# Substitutions in a minibinder against the phosphatase NudJ

An exposed leucine near the end of a helix marked the site on the target, the Xanthomonadaceae phosphatase NudJ, that this 63-residue minibinder covered.

Target sequence: MSYREGRFWQPDVTVATVVVRDGKLLCVEERVAGQLVINQPAGHLEPDESLQEAAIREALEETGWNVRLTGFVGAYQWKAPLNPDGSGGRHYLRFAFCGEVLGFDDQRKLDEGIVRAVWWTPAELQSESARHRSPLVWQVVADFLAGRQQPLELAQQIA

Starting binder: SELDAFKKAIESIEPKTQSQKVIAAAAVEIAKEKGVEEAFKYIKNNNKELYELALEKFKEAMQ

Modelled complex:
Amino acid sequence: MSYREGRFWQPDVTVATVVVRDGKLLCVEERVAGQLVINQPAGHLEPDESLQEAAIREALEETGWNVRLTGFVGAYQWKAPLNPDGSGGRHYLRFAFCGEVLGFDDQRKLDEGIVRAVWWTPAELQSESARHRSPLVWQVVADFLAGRQQPLELAQQIA
Amino acid sequence: SELDAFKKAIESIEPKTQSQKVIAAAAVEIAKEKGVEEAFKYIKNNNKELYELALEKFKEAMQ
Repeated sequence: MSYREGRFWQPDVTVATVVVRDGKLLCVEERVAGQLVINQPAGHLEPDESLQEAAIREALEETGWNVRLTGFVGAYQWKAPLNPDGSGGRHYLRFAFCGEVLGFDDQRKLDEGIVRAVWWTPAELQSESARHRSPLVWQVVADFLAGRQQPLELAQQIA
Repeated sequence: SELDAFKKAIESIEPKTQSQKVIAAAAVEIAKEKGVEEAFKYIKNNNKELYELALEKFKEAMQ
């Protein structure tokens, strides 16, 4: 009998990547409930993939950029506030990486809801804080800029 | 000349980490557009280690 029998709750496990090129950060504008919001390339971990594989996949799907991961920025938890109708309140467990571009796939159609991928300086991103999808957007960048770039082995899949 | 000294200072910091490269690139553009003082404020606000290195190298380059 496993200790894990009867476990029913799980957080939303997501990944995100601080992708850098020529002094700029890859950002995603998406439409959520009629509002244009800004995020890193990010999304949910899917079955049968590692956190690192998910990060690379999400960057490609949301931006068209193939990326190489260069480090692990950290693990973050954030509980979204409830919507006025009592819905929402999702609990996110986000694993954030940093990376660099390998190439652009100009044939790829971006995911539904993605308005565009855009390269912004850190100052430009910070100036748009009112449109950040969550506090995680800036927190991850600030930690990266301050020098947090840990070995990828801290977020590895064990076979 | 002040801009040239700033650029030389930034260039002389090697190797740079990935985050230092991002900040350095932005700082050079800020120095061109708004001056060296504003570029140093930008560096200081984002990465204290890079700020101390850049300030040291800039003082050397200005001599």

That leucine, L145, met S19, V22 and I23 of the binder's second helix, and its backbone hydrogen-bonded to binder N47. Nearby, binder Q18 lay against target V20 and F144. Each variant was compared with the parent, the best design up to that point. All structures and effects came from computational prediction, and none was measured.

1. Q to I at position 18, together with N to I at position 46, was predicted to be very harmful. Q18 had hydrogen-bonded to target T70, Q149 and the G99 backbone, while N46, in the third helix, only grazed target L145 and A146. The variant could not be placed reliably. Isoleucine's side chain forms no hydrogen bonds, but neither substitution was tested alone.

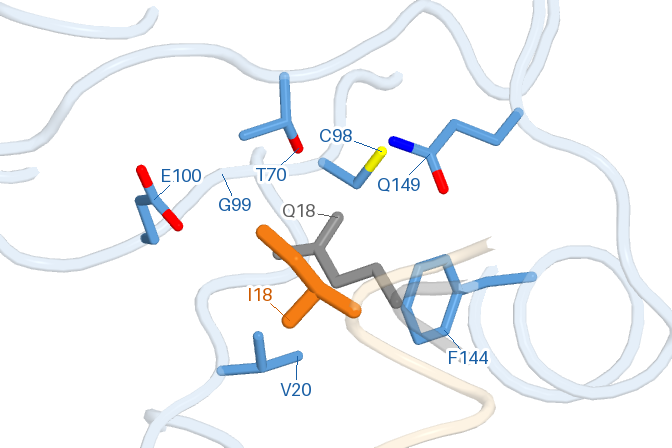
Q to I at position 18, overlaid on the parent's pose, with the old side chain gray, the new one orange, and target residues including T70, F144 and Q149 blue. These views use one predicted model apiece and draw its polar contacts as dashes; the text counts only contacts that most of the models share.

2. With N to S at position 47, predicted affinity fell steeply. This loop asparagine had bonded to the backbone of target L145, and without it no dependable binding mode emerged. Serine was perhaps too short to make that bond.

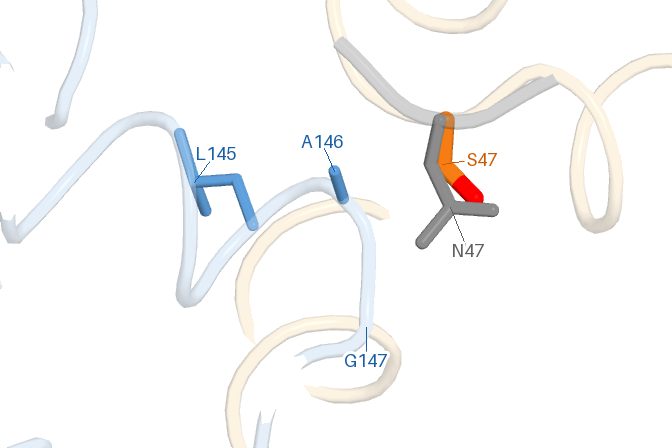
N to S at position 47, overlaid on the parent's pose beside target L145, A146 and G147.

3. Q to K at position 18 was expected to reduce affinity greatly. The binder's placement became uncertain. Lysine cannot accept hydrogen bonds as glutamine does, and its charge may have been poorly suited to the hydrophobic target residues V20 and F144.

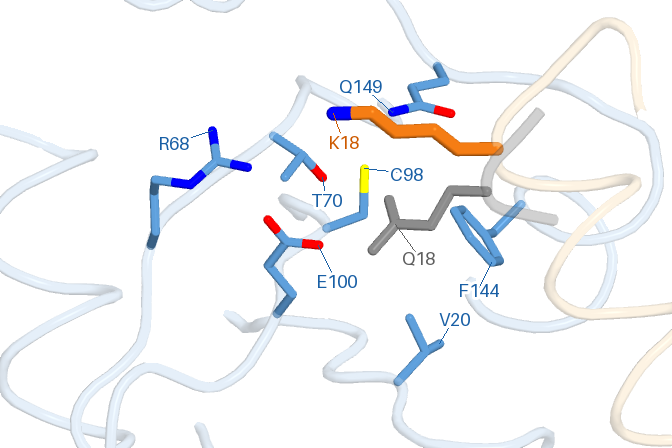
Q to K at position 18, near target V20, T70, E100 and F144.

4. I to W at position 23 was predicted to do severe harm. Isoleucine had rested on target L145, whereas the tryptophan variant found no convincing fit. The indole was probably too bulky for the space beside the leucine.

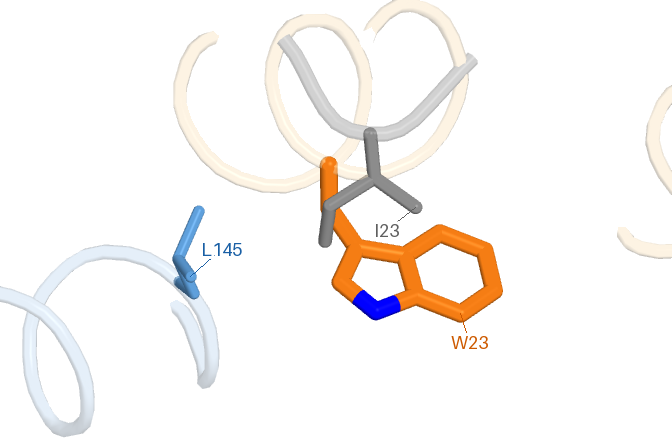
I to W at position 23, beside target L145.

5. S to G at position 19 raised predicted affinity sharply, and the variant became the parent. Serine had pressed against target F144 and L145, which glycine only brushed. Binder T17 now reached target G147. Binder Q18 lost its contact with target V20 and its bonds to G99 and Q149, instead lying against Q149 and bonding to it through its own backbone. Removing the side chain may have let the helix settle more favorably.

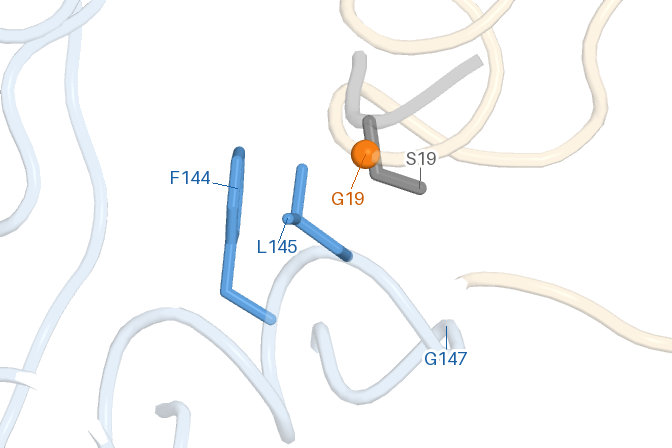
S to G at position 19, facing target F144, L145 and G147.

6. N to F at position 46 was predicted to be harmful. Asparagine had leaned on target L145, and the ring also reached P122, Q126 and W138, but binder N47 lost contact with target A146. Disturbing the neighboring loop may have outweighed the wider coverage.

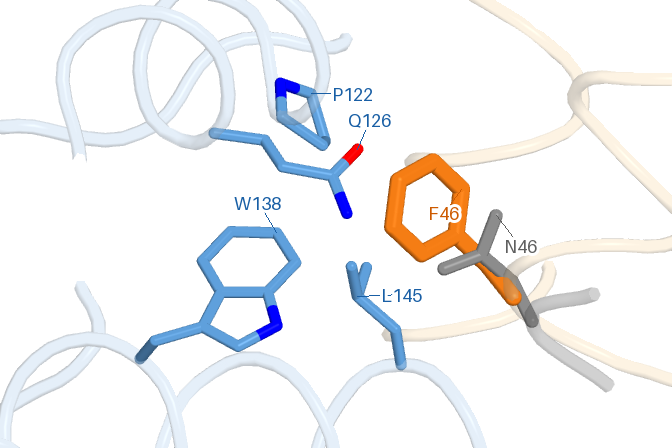
N to F at position 46, among target P122, Q126, W138 and L145.

7. Predicted affinity fell with T to N at position 17. Both residues touched target G147 from the loop before the second helix, so the contacts did not explain the loss.

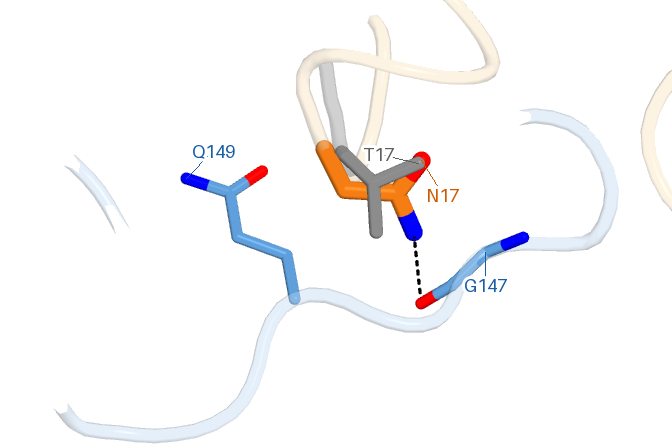
T to N at position 17, near target G147 and Q149.

8. N to F at position 47 was expected to reduce affinity drastically. Asparagine had bonded to the target's L145 backbone and rested against A146; the variant gave no trustworthy complex. A phenyl ring cannot supply that bond and may also have crowded the helix end.

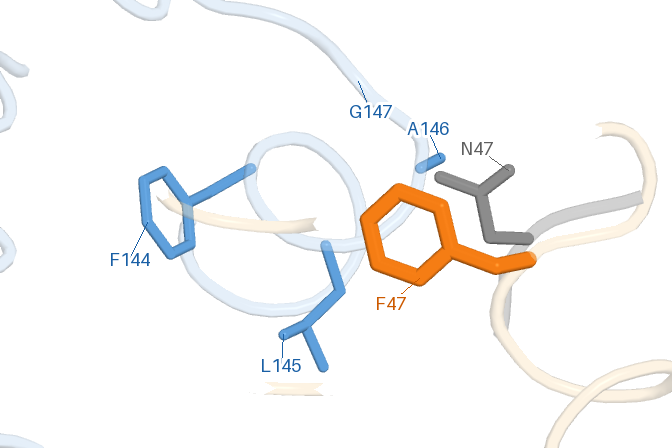
N to F at position 47, overlaid on the parent's pose beside target F144 through G147.

9. Q to L at position 18 was predicted to be harmless but no help, and the parent was kept. Leucine gave up the hydrogen bond to target T70, retained the F144 contact and the backbone bond to Q149, and added contacts with V20, G99 and E100. Nonpolar packing apparently compensated for the lost bond.

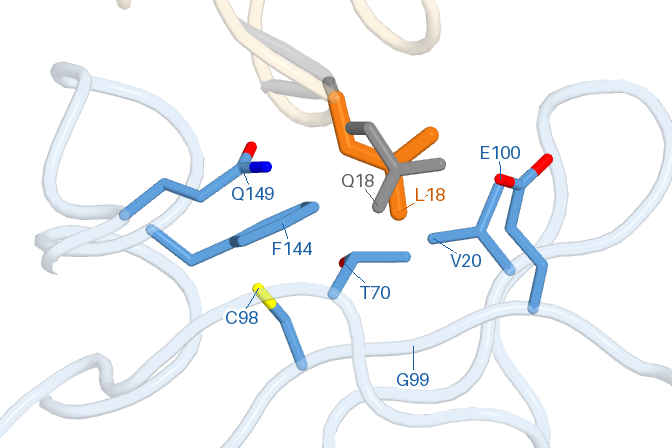
Q to L at position 18, among target V20, T70, G99, E100, F144 and Q149.

10. V to F at position 22 caused a large fall in predicted affinity. Valine had nestled among target V20, G23, P122, F144 and L145. Phenylalanine extended to K24 and L25 but lost F144, suggesting that it overfilled this hollow.

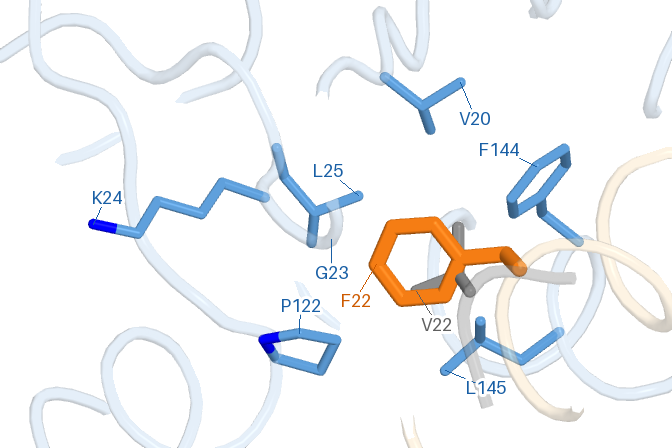
V to F at position 22, with target V20, K24, L25, P122 and F144.

11. I to V at position 23 was predicted to be helpful and was carried forward. Both side chains rested on target L145, so the contacts offered no clear reason. Taken with the tryptophan result, the gain suggested that less bulk suited this spot.

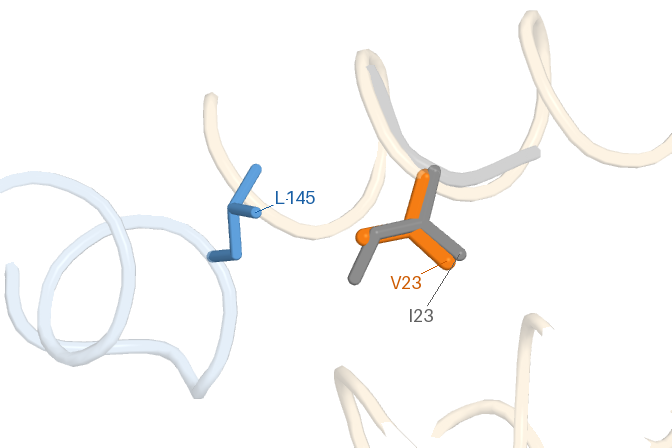
I to V at position 23, beside target L145.

12. With V to S at position 22, predicted affinity dropped a long way. Serine only skimmed the target hollow that valine had filled, and binder Q18 no longer packed against target T70 and Q149. A small polar group was probably a poor match for this largely hydrophobic surface.

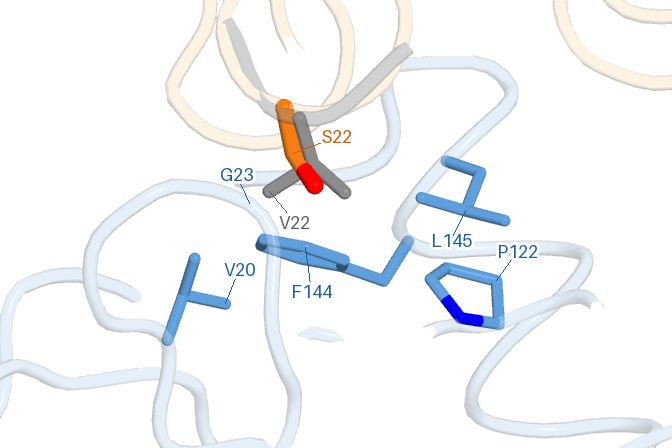
V to S at position 22, with target V20, G23, P122, F144 and L145.

13. Q to S at position 18, combined with G to I at position 19, was expected to reduce affinity severely. Q18 had bonded to target T70, G99 and Q149, while G19 lay lightly over F144 and L145. No reliable arrangement remained. Shorter reach at 18, crowding at 19, or both could have been responsible.

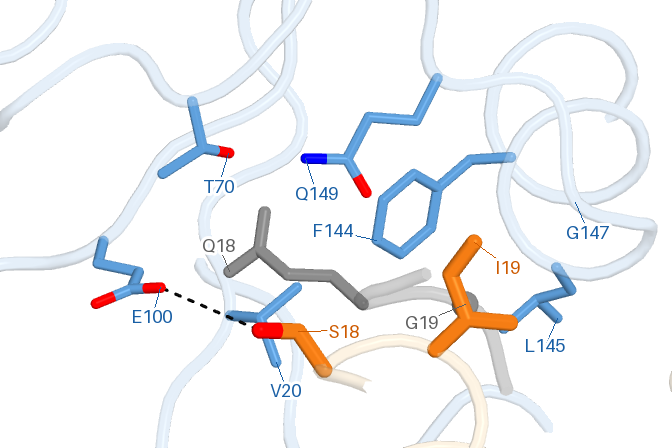
Q to S at position 18 and G to I at position 19, near target T70, F144, L145 and Q149.

14. V to I at position 22, paired with N to Q at position 47, was predicted to be very harmful. Isoleucine touched the same target residues as valine, and glutamine kept the bond to target L145 and the contact with A146. The contacts therefore left the loss unexplained, although either extra methylene might have strained a close fit.

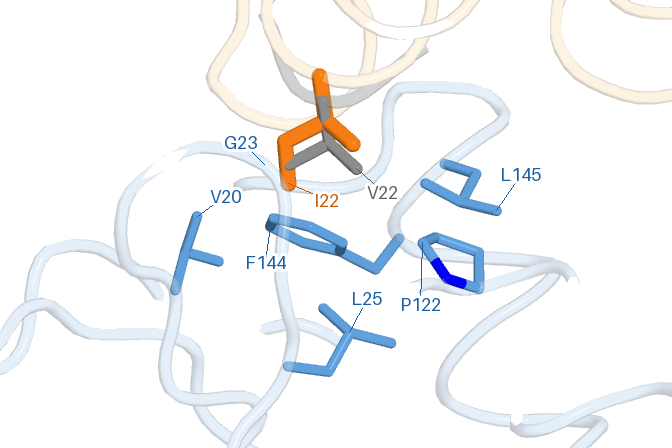
V to I at position 22, with target V20, G23, P122, F144 and L145.

15. A to I at position 25, with Y to A at position 42, was expected to enhance affinity, and both entered the parent. Unlike alanine, I25 made steady contact with the target loop at D22 and G23. In the third helix, Y42 had only grazed target P122, and A42 made no lasting contact. Binder Q18 also gained a hydrogen bond to target E100. The new loop contact plausibly helped, but the two substitutions were not separated.

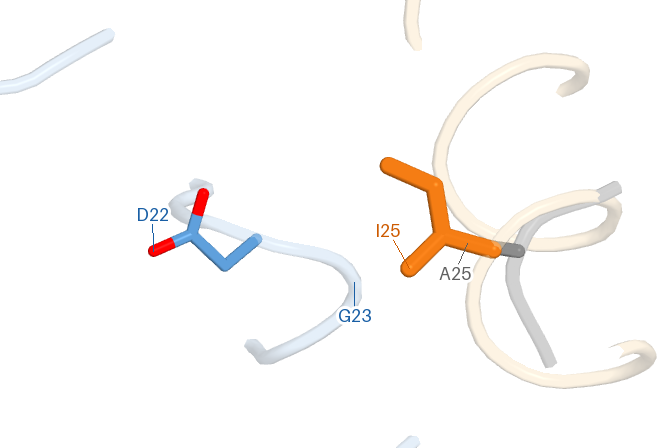
A to I at position 25, beside target D22 and G23.

16. I to V at position 25 left predicted affinity essentially unchanged, and the parent kept isoleucine. Valine still reached target D22 and G23, so the shorter branched side chain seemed sufficient.

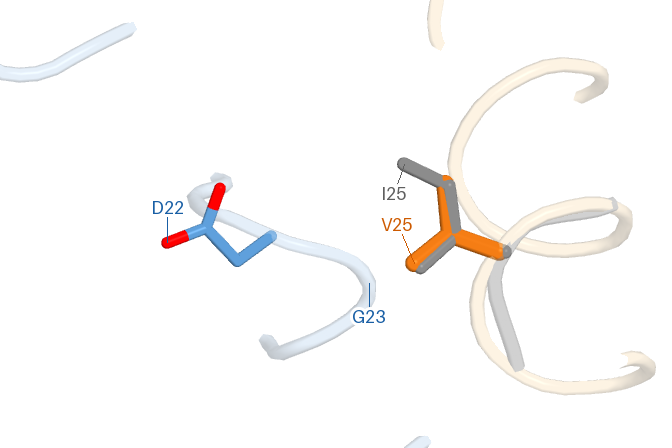
I to V at position 25, beside target D22 and G23.

The best design was variant 15, which differed from the start by G19, V23, I25 and A42. Its interface was modelled with confidence, and its predicted affinity was far above that of the starting binder.

Final binder: SELDAFKKAIESIEPKTQGQKVVAIAAVEIAKEKGVEEAFKAIKNNNKELYELALEKFKEAMQ

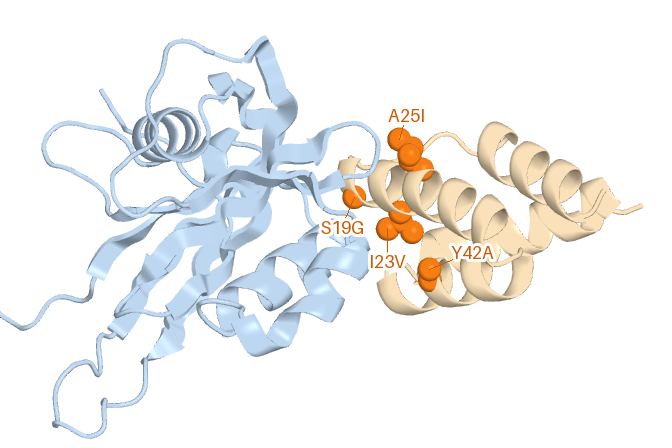
The whole final complex, with the target pale blue, the binder pale orange, and side chains that differ from the start as orange spheres.

The predictions favored a binder that fitted closely around target F144 and L145, with positions 18, 22 and 47 carrying the interface. Valine suited the hydrophobic hollow at 22, and asparagine at 47 bonded to the target's L145 backbone. Position 18 accepted glutamine or leucine when glycine followed it. Around these, the preferred residues were threonine at 17, glycine at 19, valine at 23 and asparagine at 46, with isoleucine or valine at 25 alongside alanine at 42. The predictions argued against aromatic side chains at 22, 23, 46 and 47, serine at 19, 22 and 47, and lysine at 18.